# Mutating a minibinder against a Streptomyces winged helix-turn-helix transcriptional regulator

Target sequence: MGDKWSLPVLSSIDPDGARFAELRRNVDGISGRMLTATLRNLEQDGLVTRVVRPTAPPQVDYRLTSNGRALLSAIDCLAVRYADHYEGSPAVEPAIEPGVESEPDPTGP

Starting binder: MKEIIERIIKFAEKNPDEFYKFMKKVADEMPDEQKKAMKTFIKIHKDLSPKEMAEIFVNYFKYLLQ

Structure prediction before any mutation:
Amino acid sequence: MGDKWSLPVLSSIDPDGARFAELRRNVDGISGRMLTATLRNLEQDGLVTRVVRPTAPPQVDYRLTSNGRALLSAIDCLAVRYADHYEGSPAVEPAIEPGVESEPDPTGP
Amino acid sequence: MKEIIERIIKFAEKNPDEFYKFMKKVADEMPDEQKKAMKTFIKIHKDLSPKEMAEIFVNYFKYLLQ
């Protein structure tokens, strides 16, 4: 359970960083308690770094480390490689047609 | 891309052992930074079963579809 939010939170951190309130707002369904725990774990794992700005009041930004960015890129690559290995093809063009998302078809409700 | 994500979700849900094998195989083929990051992630979670590991990715991919 503690890792349920790790990747969603990680992916929600902009390259310039993100504040706690932004992450809580952007990661749908996460509680403040879960976000706190998730960020702590991500920091311990070396995927996120916490930056405290000495402003008044102090502001805290969370930023991806190079490992955090590389992990997200690796996961993107995994999805692309899946398409290459198992489907072999037309995910580019007809992928939007036969399925769940097509227009409001007769069975759409 | 959405359909690709939907398909990998179904794969991981129905075949977590095979998804885990696929994940490790593809990680070995990645550029060094991505490979290292993925292998470190796997090592951090070495106590998880293939099903539990697959669930982390399934949850994330479902999050991306929102």

All structures and binding outcomes here are computer predictions, not measurements.

## Glutamate 3 to phenylalanine, lysine 25 to tyrosine, histidine 45 to phenylalanine

With these mutations, the binder is predicted to hold the target much more loosely than its parent, the best design so far. Binder Phe3 makes no lasting contact, while Tyr25 settles against target His85. Phe45 lies against target Gly2 and lacks the histidine's hydrogen bond to target Asp3. A nonpolar ring may suit this acidic neighborhood poorly, though its effect is not isolated. The parent stays.

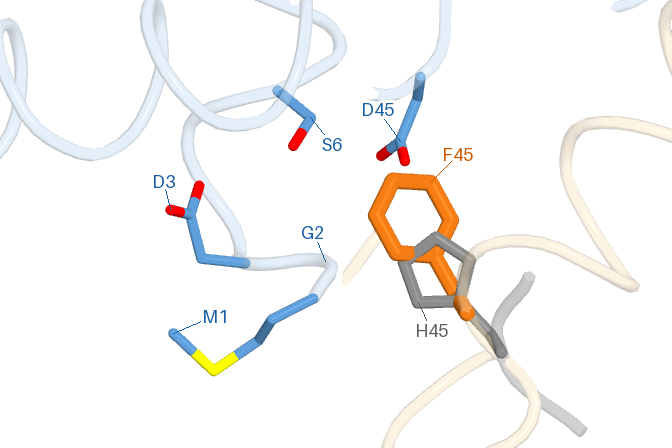
Histidine 45 to phenylalanine, with the old side chain gray, the new one orange, and target residues including Gly2 and Asp3 blue. In every panel, a dashed line is a polar contact in that particular model; the text counts only contacts that most of the models share.

## Glutamate 3 to aspartate, methionine 38 to tryptophan, phenylalanine 41 to leucine, tyrosine 63 to phenylalanine

The complex formed by this variant is likely looser than the parent's. Binder position 3 stays clear of the target, and Trp38 extends its reach to target Leu78. However, Leu41 keeps only target Leu71, losing Leu7, and Phe63 has no hydroxyl to bond with target Ser12. These losses may outweigh the added packing, and the variant is dropped.

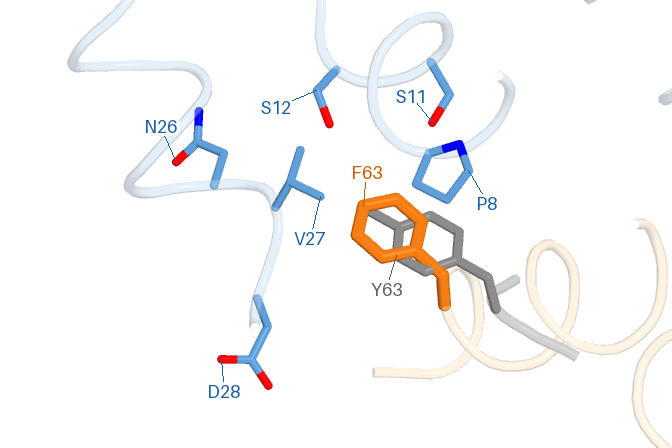
Tyrosine 63 to phenylalanine, near target Pro8, Ser12 and Val27.

## Phenylalanine 22 to leucine, glutamate 33 to leucine, phenylalanine 61 to methionine

If the binder acquires these mutations, the complex is expected to be far less stable, with no reliable binding arrangement. In the parent, Phe22 spans target Leu78, Arg81, Tyr82, His85 and Tyr86, Phe61 rests on target Ile75, and Glu33 only grazes the target. Leucine probably cannot cover the broad surface under Phe22, although Met61 may also contribute. The parent stays.

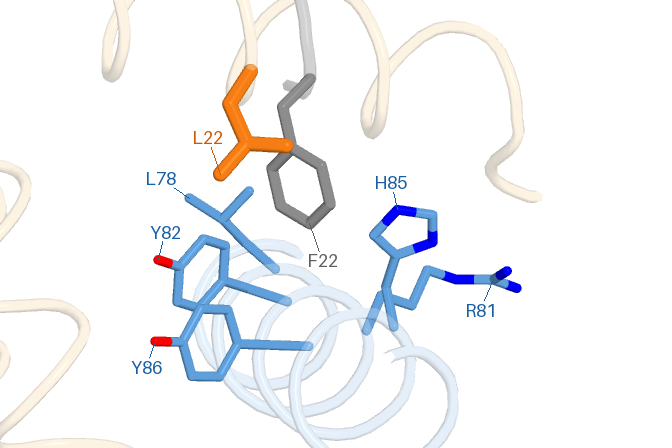
Phenylalanine 22 to leucine, among target Leu78, Arg81, Tyr82 and Tyr86.

## Glutamate 3 to aspartate, isoleucine 4 to threonine, glutamate 29 to leucine

This variant is predicted to be a much looser binder, and it cannot be placed on the target with confidence. The parent's Glu3 has no stable partner, Ile4 touches target Ala83, and Glu29 forms a salt bridge with target Arg81. Leucine cannot pair with a positive charge, making position 29 the leading suspect. Nothing is carried forward.

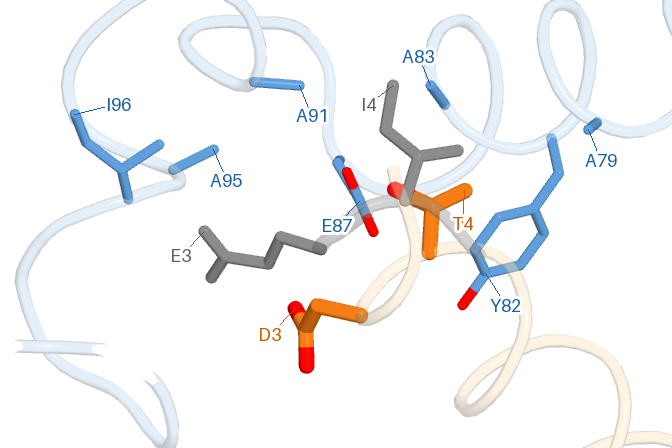
Isoleucine 4 to threonine and glutamate 3 to aspartate, overlaid on the parent's pose near target Ala83 and Glu87.

## Lysine 25 to alanine, isoleucine 44 to threonine, phenylalanine 61 to tyrosine

The complex bearing these mutations is likely about as tight as the parent's. Binder Ala25 gives up a faint contact with target His85, and Thr44 draws back from target Asp45. Tyr61 still covers target Ile75, adding a hydrogen bond to its backbone and contact with Ala79. Small gains and losses may cancel, and the parent is retained.

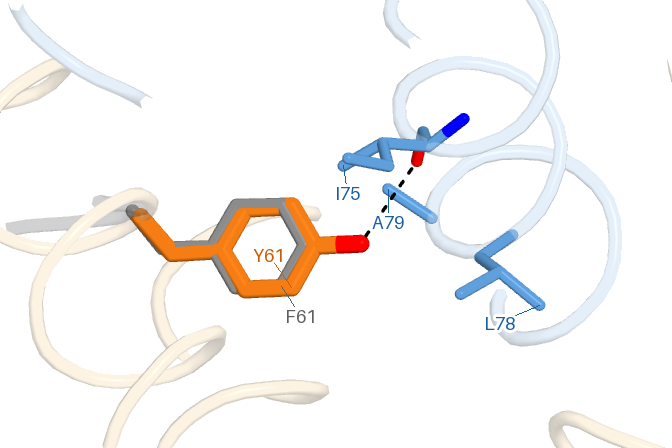
Phenylalanine 61 to tyrosine, beside target Ile75, Leu78 and Ala79.

## Isoleucine 8 to serine, phenylalanine 11 to isoleucine, glutamate 33 to isoleucine, methionine 38 to tyrosine

With these substitutions, the modelled complex becomes far less stable. Binder Ser8 still meets target Tyr82, Ile11 shifts from Tyr82 to Tyr86, and Ile33 remains peripheral. Tyr38 trades target Ala74 and Ile75 for Leu78, while binder Phe19, Phe22 and Phe57 all lose that leucine. New hydrogen bonds to both target tyrosines apparently cannot repay the disturbed hydrophobic packing. The variant is discarded.

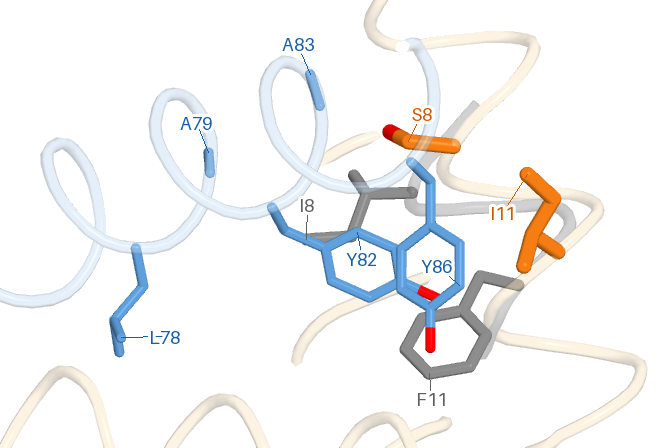
Isoleucine 8 to serine and phenylalanine 11 to isoleucine, near target Tyr82, Ala83 and Tyr86.

## Valine 26 to serine, threonine 40 to methionine, leucine 48 to lysine

The resulting variant is predicted to bind more tightly than the parent. Binder Met40 reaches target Leu47 and Asn67, where threonine had no lasting contact, and Lys48 forms a salt bridge with target Asp3. The small Ser26 largely withdraws from target Leu78 and Arg81, while binder Ile8 and Met30 gain contact with Leu78. New contacts and repacking may both help. All three mutations pass into the new parent.

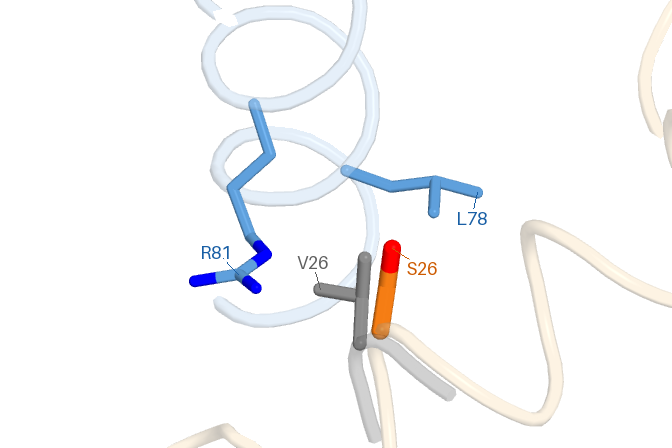
Valine 26 to serine, facing target Leu78 and Arg81.

## Serine 26 to glutamine, methionine 30 to valine, glutamate 33 to arginine, glutamine 34 to tyrosine

This variant's complex is likely much looser than the parent's. Binder Gln26 gains a hydrogen bond to target Arg81, Arg33 stays at the margin, and Tyr34 adds contact with target Ala70 but loses the bond to Ser73. The short, branched Val30 hardly reaches target Ala74 and Cys77 and loses Leu78, as does binder Ile8. Thinner packing here is a plausible cause. The parent stays.

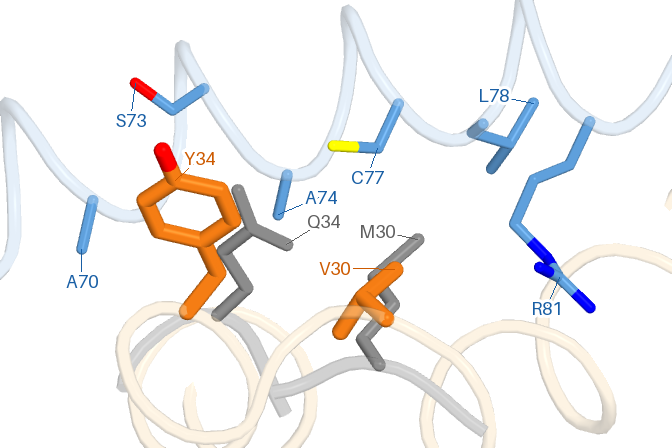
Glutamine 34 to tyrosine and methionine 30 to valine, along target Ser73, Ala74, Cys77 and Leu78.

## Serine 26 to phenylalanine, methionine 30 to leucine, isoleucine 44 to tyrosine

Once the binder takes on these mutations, the complex is expected to be much less stable. Binder Phe26 covers target Cys77, Leu78 and Arg81, but Leu30 keeps only a faint touch on Ala74. Tyr44 still meets target Asp45, while binder Met40 loses both partners. The bulky ring at 26 may crowd a patch better filled by the flexible Met30. The variant is dropped.

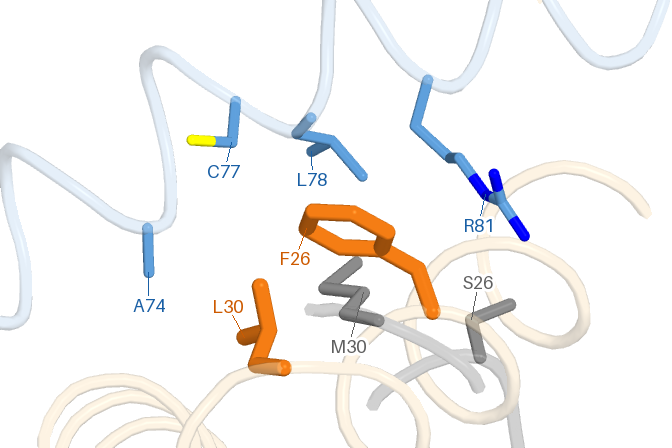
Serine 26 to phenylalanine and methionine 30 to leucine, against target Ala74, Cys77, Leu78 and Arg81.

## Methionine 1 to proline, isoleucine 8 to leucine, histidine 45 to asparagine, tyrosine 60 to valine

This combination yields a binder predicted to be tighter than the parent. Binder Pro1 and Asn45 make no persistent contacts, and Leu8 keeps target Ala79 and Tyr82 but releases Leu78. Val60 loses target Ser11 yet retains the nonpolar Leu7, Pro8 and Ile75, while binder Phe57 gains Leu7 and Asn59 gains Pro8.

A smaller residue at 60 may let its helix seat better, but hydrogen bonds to target Ser12 and Ser73 disappear, and the contacts do not fully explain the gain. This variant becomes the parent.

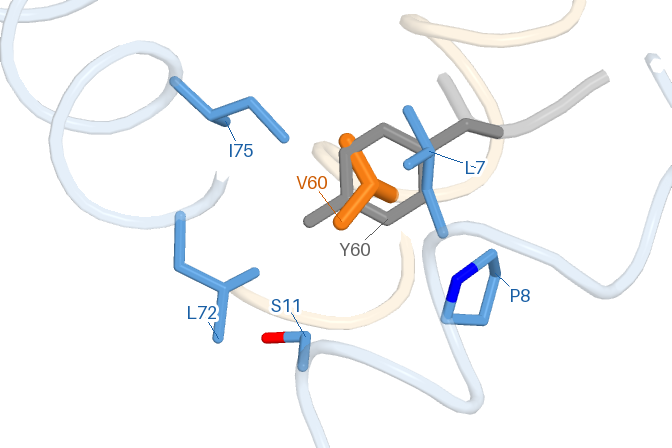
Tyrosine 60 to valine, among target Leu7, Pro8, Ser11 and Ile75.

## Isoleucine 4 to threonine, leucine 8 to isoleucine, leucine 64 to glutamine

The complex with this variant is likely no different in strength from the parent's. Binder Thr4 touches target Ala79 as well as Ala83, Ile8 regains target Leu78, and Gln64 forms a hydrogen bond with target Asp76. Position 8 seems to accept either isomer. The tolerance of Thr4 also strengthens the earlier suspicion of Leu29. The parent is kept.

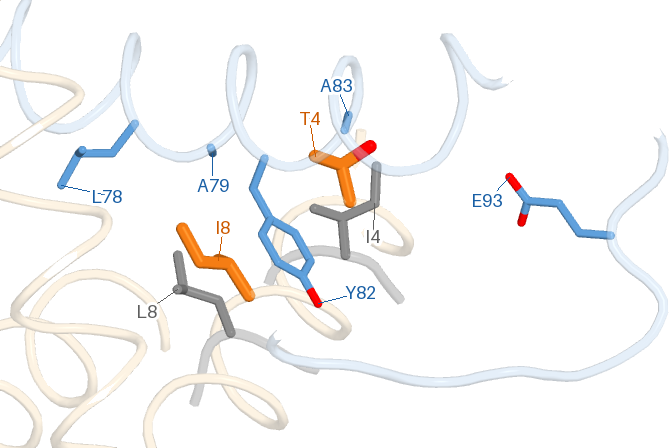
Leucine 8 to isoleucine and isoleucine 4 to threonine, near target Leu78, Ala79, Tyr82 and Ala83.

## Lysine 21 to glutamate, glutamine 34 to proline, valine 60 to lysine

Given these mutations, the complex is predicted to be far less stable, and no dependable pose emerges. The parent's Lys21 makes no regular target contact, but Gln34 lies against target Ser73 and Ala74, and Val60 sits on nonpolar residues. Proline could distort the binder's third helix, and Lys60 would put a charge against target Leu7, Pro8 and Ile75. Either might suffice, and the variant is discarded.

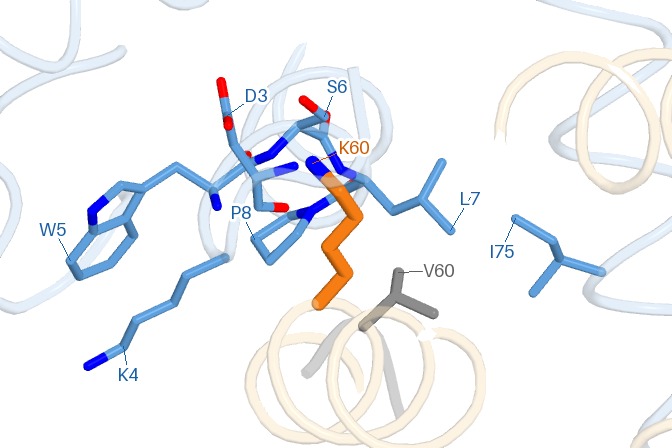
Valine 60 to lysine, overlaid on the parent's pose near target Leu7, Pro8 and Ile75.

## Phenylalanine 22 to isoleucine, methionine 30 to isoleucine, isoleucine 56 to asparagine, tyrosine 63 to serine

The resulting binder is expected to be much looser than the parent, with its placement uncertain. Every mutation alters a packing residue: binder Phe22 and Met30 share target Leu78, Ile56 covers target Leu7, and Tyr63 lies across target Pro8, Ser11 and Ser12. Shorter or more polar replacements probably weaken both ends of the interface at once. The parent stays.

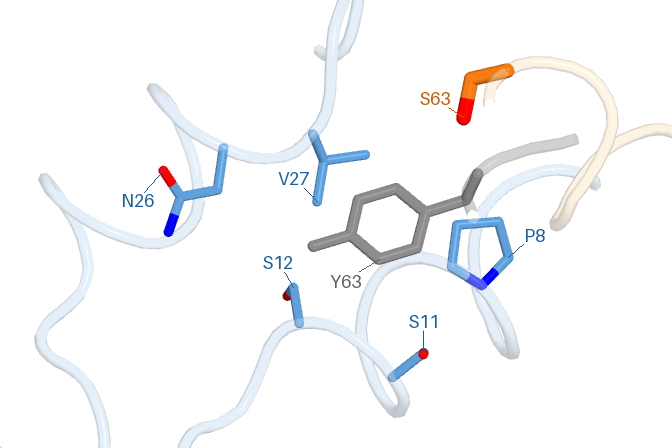
Tyrosine 63 to serine, overlaid on the parent's pose beside target Pro8, Ser11 and Ser12.

## Proline 1 to serine, isoleucine 4 to threonine, methionine 23 to valine

This variant likely forms as tight a complex as the parent does. Binder Ser1, like proline, has no lasting partner. Thr4 keeps target Ala83 and bonds to Glu87, and Val23 rests on target Leu78, which methionine only brushed. These extra contacts bring no evident benefit, so the parent is retained.

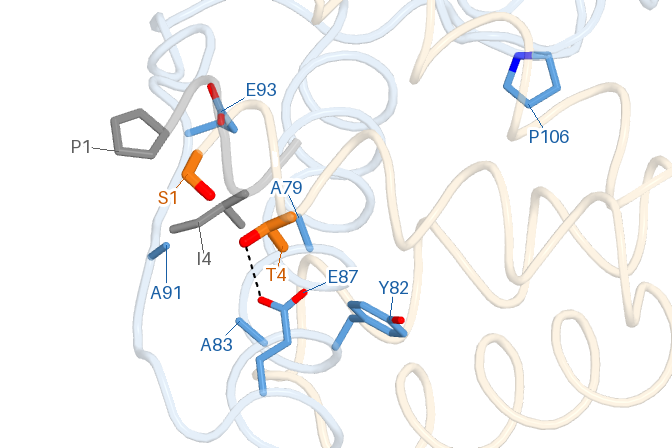
Isoleucine 4 to threonine and proline 1 to serine, with target Ala83 and Glu87.

## Glutamate 29 to aspartate, methionine 30 to alanine, phenylalanine 41 to methionine, phenylalanine 61 to glutamate

Should the binder acquire this set, the complex is predicted to be much less stable, without a trustworthy pose. Binder Asp29 has less reach toward target Arg81, and Ala30 removes most of a packing side chain. Met41 lacks the ring that bridged target Leu7 and Leu71, while Glu61 brings a charge to target Ile75. Any of these could be responsible, and none is kept.

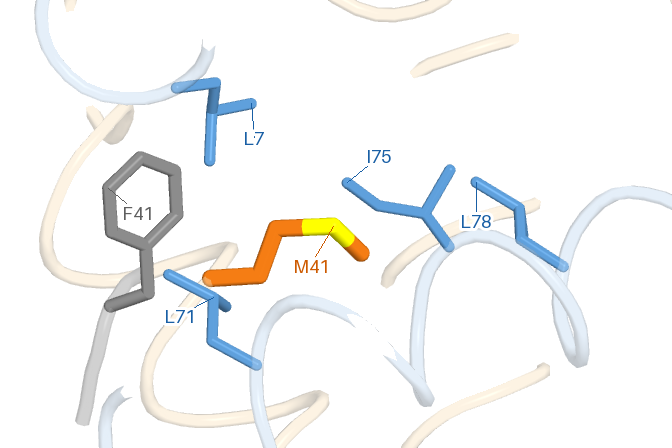
Phenylalanine 41 to methionine, near target Leu7, Leu71 and Ile75.

## Leucine 8 to aspartate, methionine 38 to leucine, phenylalanine 41 to asparagine, glutamine 66 to arginine

This variant is a far looser predicted binder and finds no convincing position on the target. In the parent, Leu8 contacts target Ala79 and Tyr82, Met38 contacts Ala74 and Leu78, and Phe41 contacts Leu7 and Leu71. Binder Gln66 is marginal. Burying Asp8 and Asn41 would probably strip them of water without supplying polar partners. The parent stays.

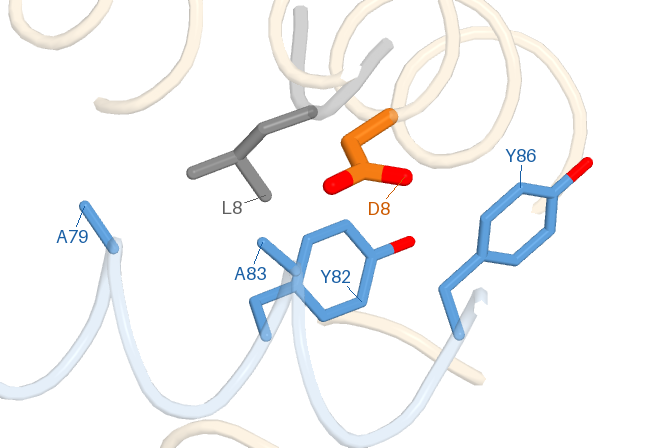
Leucine 8 to aspartate, beside target Ala79, Tyr82 and Ala83.

## Glutamate 3 to arginine, arginine 7 to tryptophan, glutamate 33 to arginine, asparagine 45 to arginine

The complex carrying these mutations is likely about as tight as the parent's. Binder Arg3 and Arg33 make little or no contact. Trp7 keeps target Tyr82 but forfeits the salt bridge to Glu93, whereas Arg45 forms bridges with target Asp3 and Asp45. Binder Met40 loses its contacts. Gains and losses may balance, and the parent is kept.

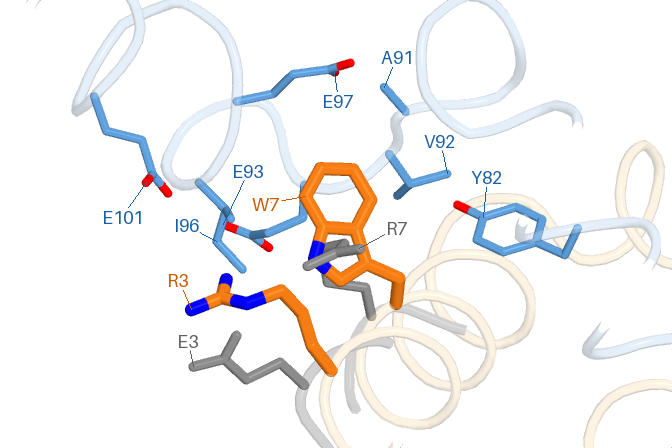
Arginine 7 to tryptophan and glutamate 3 to arginine, near target Tyr82 and Glu93.

## Isoleucine 4 to threonine, glutamate 33 to aspartate, tyrosine 63 to histidine

With these changes, the modelled complex is roughly as stable as before. Binder Thr4 again bonds to target Glu87, and Asp33 rests against target Ala70. His63 packs less widely than tyrosine but keeps a ring on target Pro8 and bonds to Ser12, which may make it an adequate substitute. The parent stays.

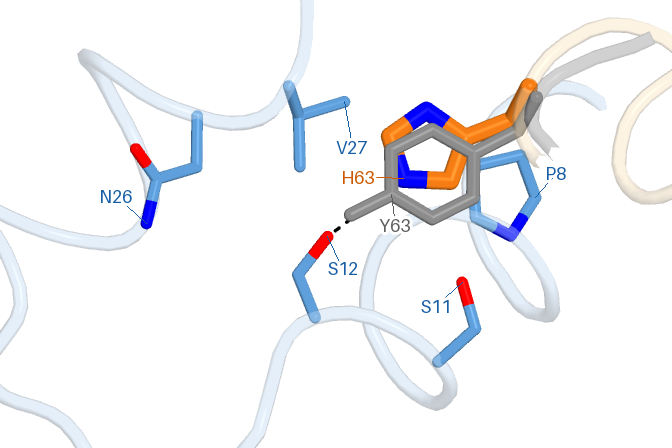
Tyrosine 63 to histidine, beside target Pro8, Ser11 and Ser12.

## Phenylalanine 11 to tyrosine, glutamate 33 to aspartate, tyrosine 63 to glutamine

This variant is predicted to bind more loosely than the parent. Binder Tyr11 keeps target Tyr82, though binder Arg7 loses it, and Asp33 hardly touches the target. Gln63 forms hydrogen bonds with target Ser11, Ser12 and the Pro8 backbone. These may not replace a ring's packing, but the new hydroxyl on Tyr11 could also be responsible. The variant is dropped.

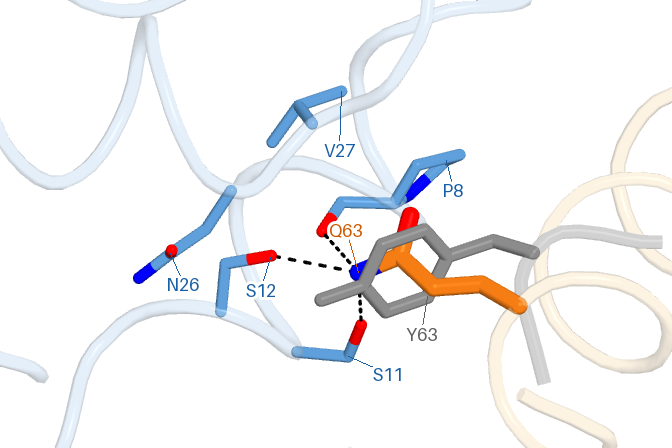
Tyrosine 63 to glutamine, beside target Pro8, Ser11 and Ser12.

## The resulting design

The best design carries Pro1, Leu8, Ser26, Met40, Asn45, Lys48 and Val60. It is predicted to bind more tightly than the starting binder, through a confidently modelled interface.

Final binder: PKEIIERLIKFAEKNPDEFYKFMKKSADEMPDEQKKAMKMFIKINKDKSPKEMAEIFVNVFKYLLQ

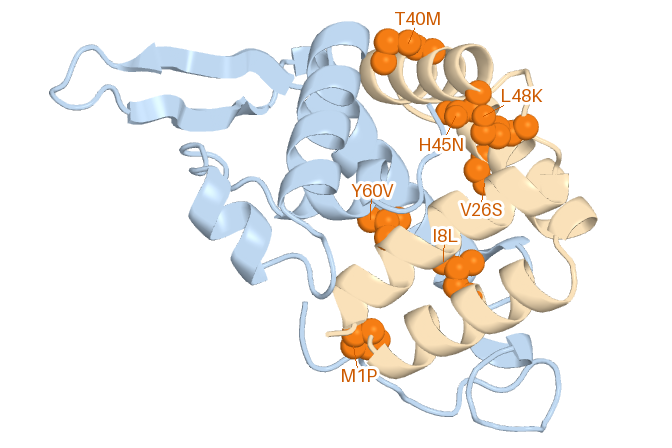
The whole final complex, with the target pale blue, the binder pale orange, and side chains that differ from the start as orange spheres.

## What the target asks of a binder

The predictions favor hydrophobic coverage of the target helix from Ala70 to Tyr86, together with Leu7 and Pro8. Because mutations came in groups, individual preferences remain inferences.

On the binder, they favor Phe22 over target Leu78 and Tyr82, flexible methionines at 30 and 38 near target Ala74, and Phe41 between target Leu7 and Leu71. Position 8 suits leucine or isoleucine, 61 an aromatic ring, and 63 a polar ring such as tyrosine or histidine. Among charged contacts, Glu29 paired with target Arg81 appears most worth preserving. Compact residues at 26 and 60 accompany the predicted gains, as do Met40 and Lys48, although the lysine's salt bridge is not among the final contacts. Binder positions 1, 3, 4 and 33 tolerate some variety.

The predictions disfavor charges against the nonpolar patches, replacing Phe22, Met30 or Phe41, bulk at 26, and proline within the third helix. Added hydrogen bonds do not appear to compensate for lost hydrophobic packing.